# Designing a minibinder for a cryptophyte ADF-H domain

The target is an ADF-H domain-containing protein from Cryptophyceae.

Target sequence: MASGVGVADDCVSVFNDLKLKHSMKYIVYNMNDKMTEIQVMKTGGKEATYEEFLKELPENDCRYGVFDVEYTDPKTKASRNKIAFFIWCPDTAKVRTKMIFASSKDELKKRLVGIACEVQGSDAGDVALETVVDRLQQI

Starting binder sequence: QFFYTEKEFRFNYRLFEEARRYFERNRRSGGGDSEFDREAYEYFRDFMREFRRQYRRYLRRQQ

In silico complex, binder last:
């Protein structure tokens, strides 16, 4: 248990629905109370906004997330969608929680095929939409 | 490759340093090592060792 955190089966299946069916804009993941398994905490439907996603990132606790980001490709001017992965570890979260989230991230992320970029957030500036879009436009 | 950048390294490294200071403070205050504190530190230390190994490989490929 101390060497790894599990990933609940629906973490991957819900992500694949987002990626392949475009059925939702975001997924928020947390861990169970014992911190032994990553689980789906909440999803946002097709019309969910980035602002609604940000409300799911608390000041005092950690989350993982994905958001299906729409942006304009600066070279072609075409509208594009790319999936961004988030690790949210604000400074006021408990050290144990932050350690577990940082060390478990790759177990989740490696199963979520098709993520275009990873965003690390400790405060609102880190996860501001313009910051995320800027990264996606550079790839 | 650029998604695993200096930003990503600094984020993880900052958390590792916070964890190290946390364990040093807890050991120095004489409360005895709790099973939780020791297991959490060893787990995170092993994670960070592997992260640093992978990051060094990444940097060598940039040469």
């Amino acid at each position: 248990m101390a060497s790894g955190v599990g990933v609940a089966d629906d973490c991957v299946s819900v992500f694949n629905d987002l990626k392949l069916k475009h059925s939702m804009k975001y997924i928020v993941y947390n861990m169970n109370d014992k911190m032994t398994e990553i689980q789906v905490m909440k999803t946002g439907g097709k019309e969910a906004t980035y602002e609604e996603f940000l409300k799911e990132l608390p000041e005092n606790d950690c989350r993982y997330g994905v958001f299906d980001v729409e942006y304009t490709d600066p070279k072609t001017k075409a509208s594009r969608n790319k999936i961004a992965f988030f690790i949210w570890c604000p400074d006021t979260a408990k050290v144990r929680t932050k350690m577990i989230f940082a060390s478990s991230k790759d177990e989740l992320k490696k199963r979520l095929v098709g993520i275009a970029c990873e965003v690390q957030g400790s405060d609102a500036g880190d996860v501001a939409l313009e910051t995320v879009v800027d990264r996606l436009q550079q790839i | 490759q650029f998604f695993y950048t200096e930003k990503e390294f600094r984020f993880n490294y900052r958390l590792f340093e916070e964890a190290r200071r946390y364990f040093e403070r807890n050991r120095r205050s004489g409360g005895g090592d709790s099973e939780f504190d020791r297991e959490a530190y060893e787990y995170f230390r092993d994670f960070m060792r592997e992260f640093r190994r992978q990051y060094r490989r990444y940097l060598r490929r940039q040469q």

Every structure and binding outcome here is a computed prediction, with no experimental measurement behind it.

1. The first substitution, T5→E, improves predicted affinity and is kept. Position 5 lies in the binder's first helix, and neither side chain holds a lasting contact with the target. Glutamate generally suits helices better than threonine, which may help, but the contacts offer no explanation.

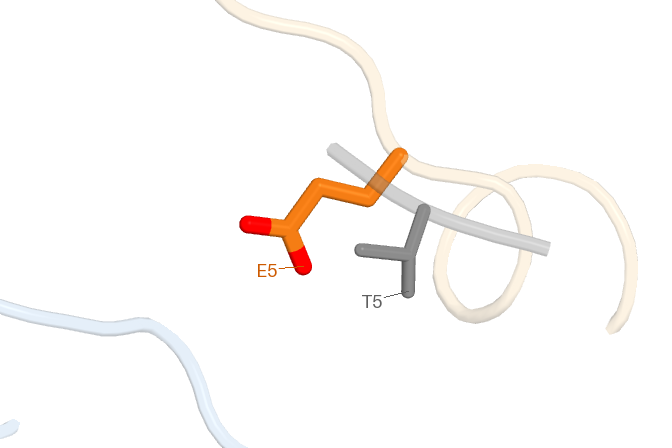
T5→E, with no target residue near enough to draw; close-ups show old side chains in gray, new ones in orange and target residues in blue. Only one of the repeated predictions is pictured each time, with dashes for its possible hydrogen bonds; the text counts only contacts that most of the models share.

2. With Y43→R, the binder is predicted to bind more tightly, and the arginine stays. In the second helix, the tyrosine lay against the target's M1, A2, S3 and S103. Arginine concentrates on S3, touching it and hydrogen bonding to its backbone, while the binder's F47 picks up target A102. A long, flexible hydrogen bond donor seems to suit this exposed loop backbone better than a ring does.

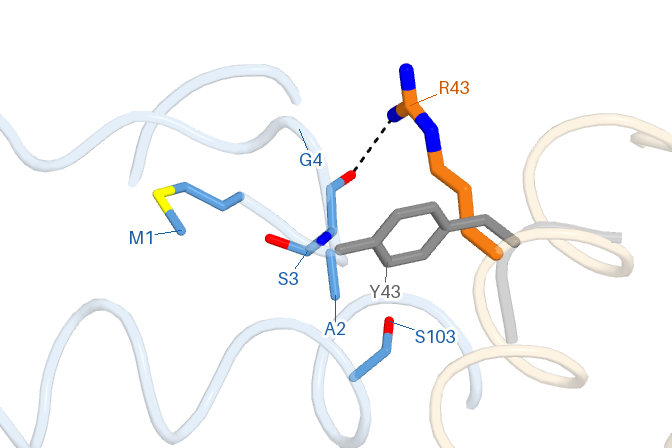
Y43→R near target residues M1, A2, S3, G4 and S103.

3. Predicted affinity for E18→A + A40→K + R43→M + F44→H drops sharply, and the variant is discarded. It has no reliable modelled pose, so only the old contacts can guide us. The binder's E18 formed a salt bridge with target K98, A40 touched I100, R43 bonded to the S3 backbone, and F44 covered M99 and A102. Removing polar links while putting polar side chains against a hydrophobic patch could hurt in several ways.

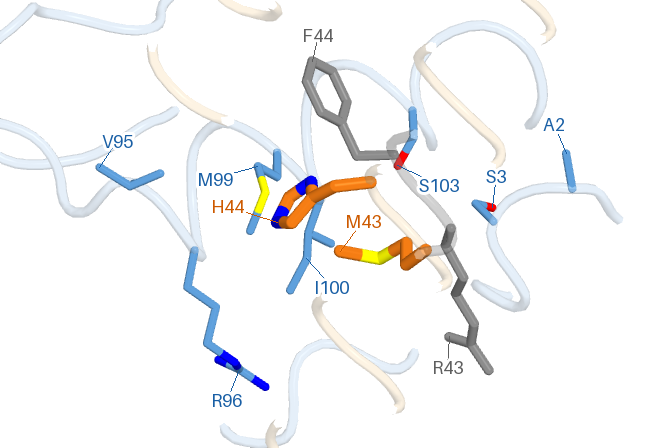
F44→H and R43→M, laid onto the earlier design's pose, near target S3, M99, I100 and S103.

4. Compared with the best design so far, L15→F + E18→A + R43→E ranks far lower for predicted binding and is dropped. Again the binder cannot be placed with confidence. Its L15 rested against target K98, where phenylalanine may be too bulky. Like step 3, this variant removes the side chains that bond to target K98 and S3, a plausible shared cause that neither step isolates.

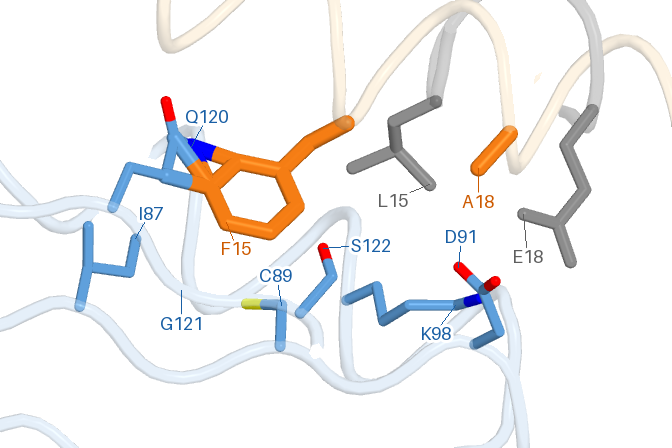
L15→F and E18→A, with target residues including C89, D91 and K98.

5. Introducing F3→P + S29→A + D46→E raises predicted affinity, and all three carry forward. None of these positions, in the opening loop, first helix and second helix respectively, engages the target consistently before or after. Elsewhere, the binder's Y22 gains contact with target M99. Alanine and glutamate favor helices more than the residues they replace, so the benefit may come through the binder's own fold.

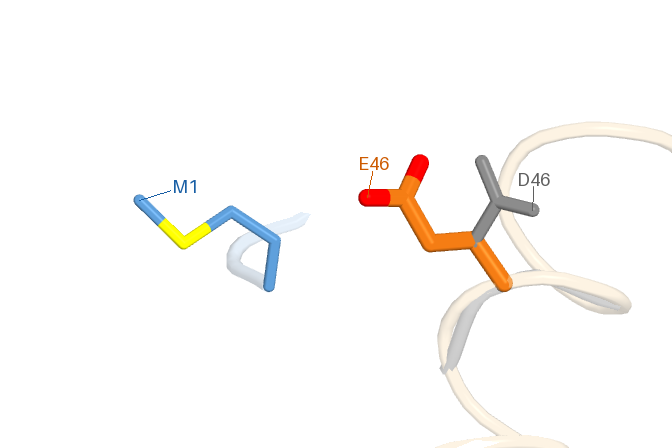
D46→E beside target M1.

6. The single substitution F2→I greatly weakens predicted binding and is set aside. Phenylalanine in the binder's opening loop had no regular partner, whereas isoleucine reaches target C117. The binder's F23 and F36 gain target M99 and I100, but its F11 loses I87 and its Y22 loses M99. That trade may be unfavorable, though the contacts do not account well for so large a drop.

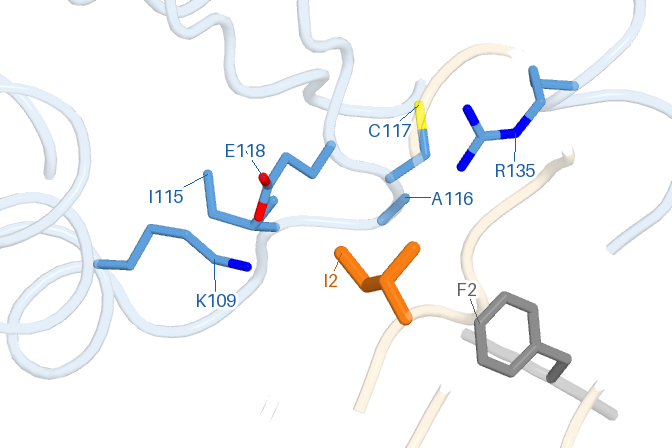
F2→I, with the old binder laid onto the new pose, near target I115, C117 and E118.

7. Once E8→D is made, the binder is predicted to be much weaker, so E8 remains. This first-helix glutamate formed a salt bridge with target K105 and touched Q120, despite lying near the like-charged E118. The shorter aspartate pairs with target R135 instead, and the binder settles differently. Its F11 leaves target I87 and picks up S122, while N12 and F36 find new contacts. The new salt bridge may come at the cost of a good overall fit.

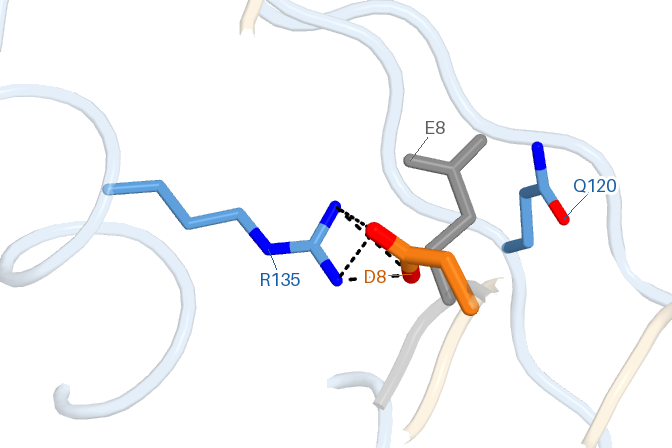
E8→D, with the old binder laid onto the new pose, beside target Q120 and R135.

8. Predicted affinity goes down for F2→I + E18→Q + D33→E, and the set is not kept. Glutamine 18 still touches target V95, but its link to K98 becomes a neutral hydrogen bond in place of a salt bridge. Loop positions 2 and 33 make no lasting contact. The binder's K7 gains a salt bridge to target D126, while F11 again loses I87. The missing charge may matter, but F2→I was already harmful alone.

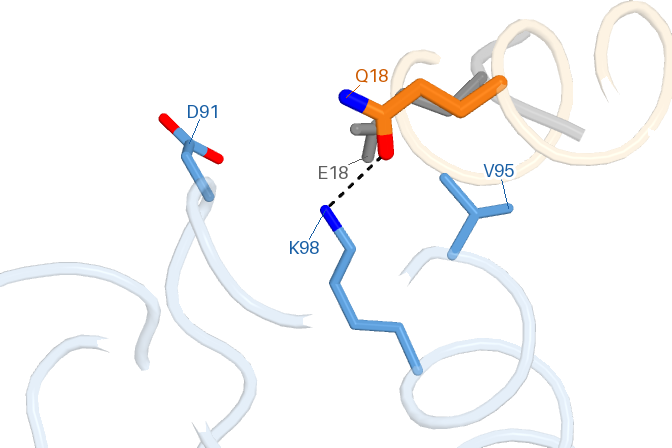
E18→Q among target D91, V95 and K98.

9. Against the best design so far, E8→D + Y41→F + E50→G ranks far lower in predicted binding and is rejected. Aspartate 8 again swaps target K105 for R135, this time keeping Q120. The binder moves, its F11 losing target I87 and its A40 losing I100. In the second helix, position 41 touches target M99 with either ring, and position 50 has no regular partner, although glycine could loosen the helix. The result echoes step 7.

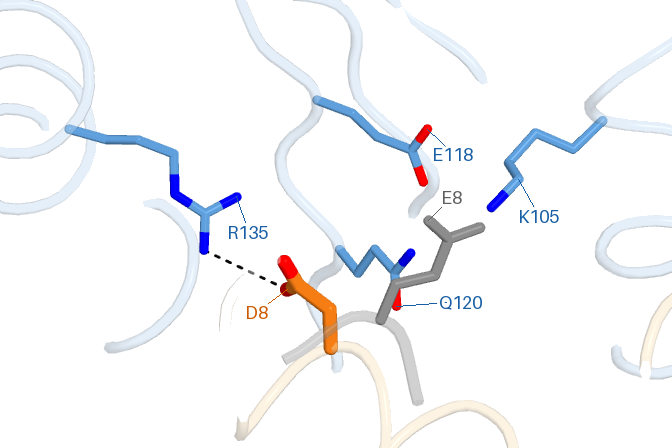
E8→D with target K105, E118, Q120 and R135.

10. Introducing Y41→F alone lowers predicted affinity steeply, so the tyrosine stays. Both rings lie against target M99, and only the hydroxyl is removed. The binder's D37 stops touching target R96, while its F36 gains I100. The hydroxyl may help position this end of the second helix, but these small changes do not explain the size of the loss.

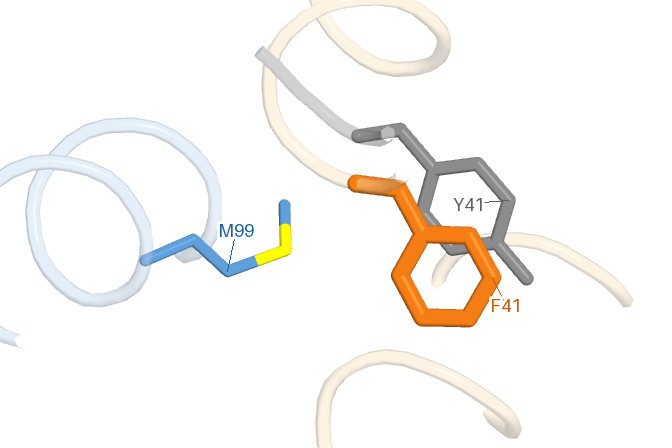
Y41→F next to target M99.

11. The combination F2→I + N12→Y + F44→L improves predicted affinity and becomes the best design so far. Asparagine 12, in the first helix, had no lasting contact. Tyrosine reaches across to lie against target K105 and Q120 and hydrogen bond with K105 and E118. The binder repositions, letting its Y4 bond to target Q120 and the E118 backbone, while its E8 gives up the K105 salt bridge. Leucine 44 keeps target M99 but not A102, and position 2 stays off the target. Y12, offering both a broad ring and a hydroxyl, is the likeliest contributor, though it is not tested alone. F2→I, costly in step 6, is tolerated in this company.

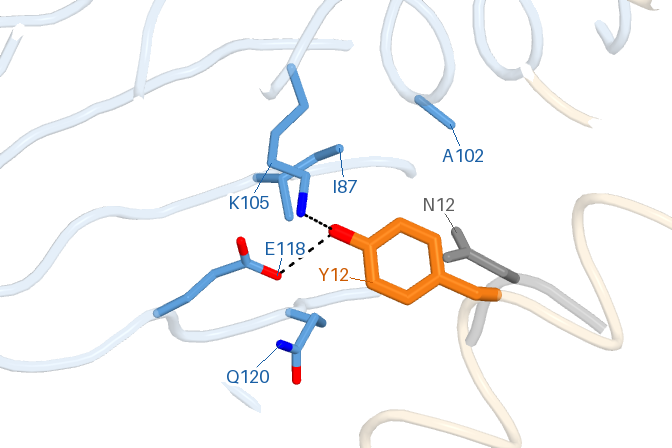
N12→Y among target I87, A102, K105, E118 and Q120.

12. With F11→M + E18→D + Y22→H, the binder is predicted to be far weaker, and the earlier residues stay. All three lie along the first helix. The F11 ring covered target I87, C89, Q120 and G121, whereas methionine touches Q120 and D126. Aspartate 18 only grazes target K98, losing the salt bridge and the V95 contact, while histidine 22 still meets V95. The binder's Y4 also loses its bonds to target E118 and Q120. Reduced hydrophobic cover and a shorter acid probably both contribute.

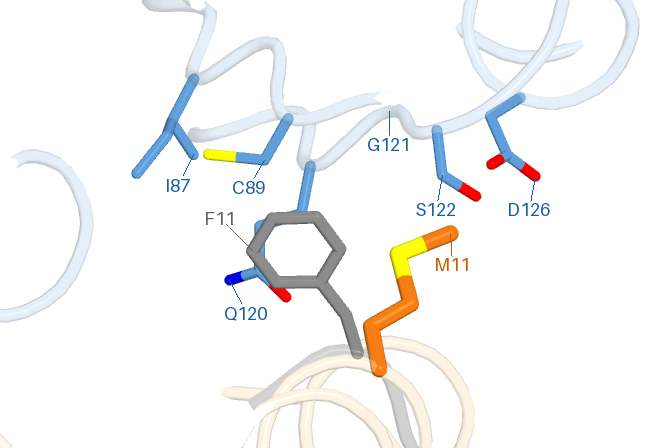
F11→M near target I87, C89, Q120, G121 and D126.

13. Predicted affinity falls for E5→L + E8→R + D37→S, which is left behind. Arginine 8 turns the likely repulsion from target E118 into a salt bridge, but now sits near the positive K105 and K109. In the second helix, serine 37 cannot keep aspartate's salt bridge to target R96. Position 5 has little contact either way, and the binder's Y4 loses its bond to target Q120. On this mixed-charge surface, reversing a charge seems to exchange one conflict for another.

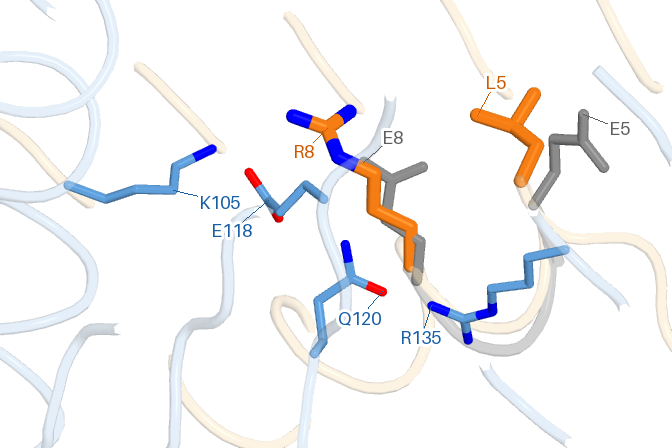
E8→R and E5→L with target K105, E118, Q120 and R135.

14. Measured against the best design so far, L15→I + A19→V + D33→E + E39→A ranks higher for predicted binding and is adopted. Isoleucine 15 keeps leucine's contacts with target C89, K98 and A102. A turn along the helix, valine 19 touches target V95 as well as the M99 that alanine reached. Position 33 has no regular partner, and position 39 only brushes target S3. The binder's Y12 gains target I87 but loses its hydrogen bond to K105, and its D37 and A40 meet M99. Fuller hydrophobic packing is a plausible cause, though no single substitution can claim it.

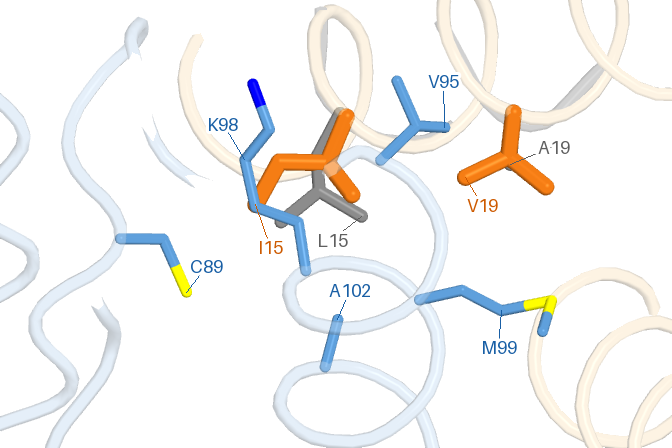
L15→I and A19→V against target C89, V95, K98, M99 and A102.

15. Introducing E8→D into this newer design lowers predicted affinity, and glutamate is retained. Aspartate keeps target Q120 and once more pairs with R135. The binder's Y4 loses its R135 contact and its hydrogen bonds to target E118 and Q120, while its K7 ends up near the like-charged R135. E8 no longer had a salt bridge to K105, so that bond cannot be the whole story. The shorter acid appears to disturb its neighbors when it engages R135.

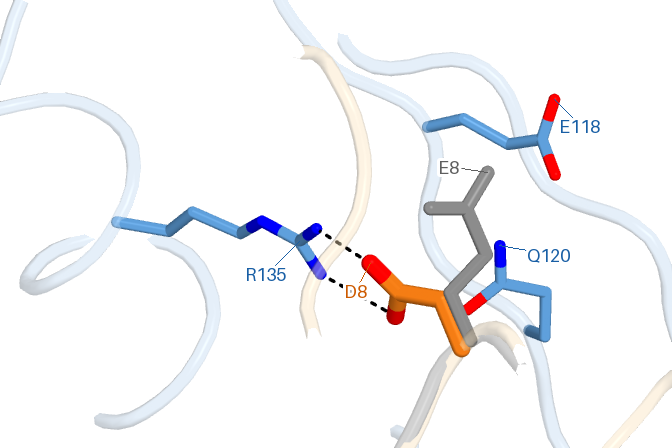
E8→D beside target E118, Q120 and R135.

16. The set V19→A + S34→A + Y41→F weakens predicted affinity and is not taken up. Alanine 19 keeps target M99 but no longer reaches V95. Phenylalanine 41 sits more fully against M99 than the tyrosine did, and loop position 34 stays uninvolved. The binder's E33 gains a salt bridge to target R96, while its Y12 loses I87. The loss fits a preference for valine at 19, but Y41→F was harmful alone and may be responsible.

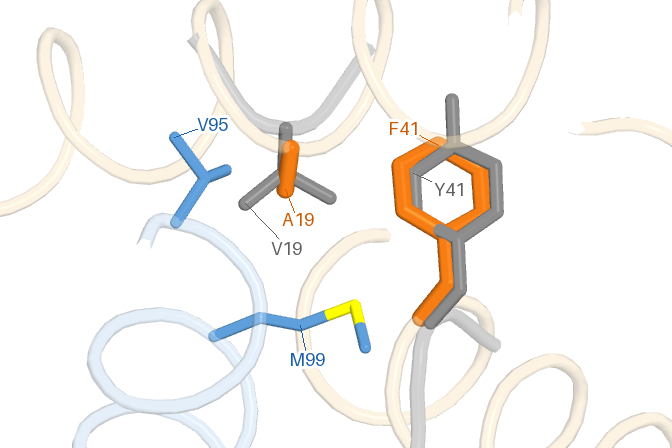
V19→A and Y41→F near target V95 and M99.

The best design overall comes from step 14 and includes the substitutions kept in steps 1, 2, 5 and 11. It has a confidently modelled interface and is predicted to bind far better than the starting design.

Final binder sequence: QIPYEEKEFRFYYRIFEEVRRYFERNRRAGGGESEFDRAAYERLREFMREFRRQYRRYLRRQQ

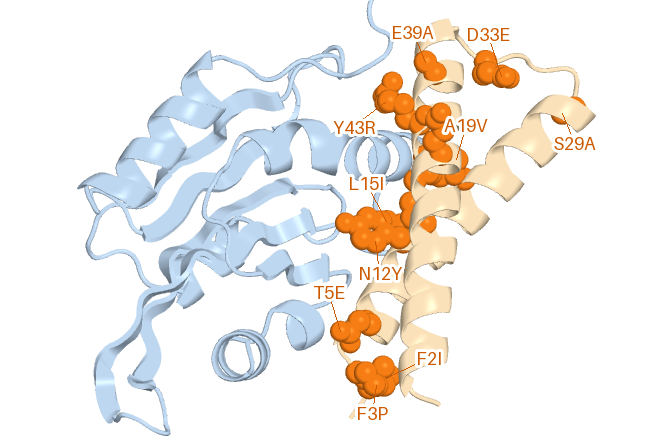
The final complex, with the target in pale blue, the binder in pale orange and side chains that differ from the start as orange spheres.

For this target, the predictions favor a first helix that presents aromatic residues to the target's strands. The binder's F11 covers target I87, C89, Q120 and G121, while tyrosines at 4 and 12 combine packing with hydrogen bonds around E118 and Q120. Further along, hydrophobic side chains are favored against the target helix spanning V95 to A102: I15, V19, Y22 and F23, joined by F36 and A40 from the second helix.

Around that core, the favored design places acids at binder positions 18 and 37 to pair with target K98 and R96. It has arginine at 14 to pair with target D91, and at 43 to bond to the S3 backbone.

The predictions argue most directly against aspartate at binder position 8 and phenylalanine at 41, each of which loses on its own. Isoleucine at 2 depends on its context. Replacing E18 or F11 also looks risky, though those substitutions appear only in combinations. An extra salt bridge is no guarantee of better predicted binding, especially when neighboring contacts are lost along the way.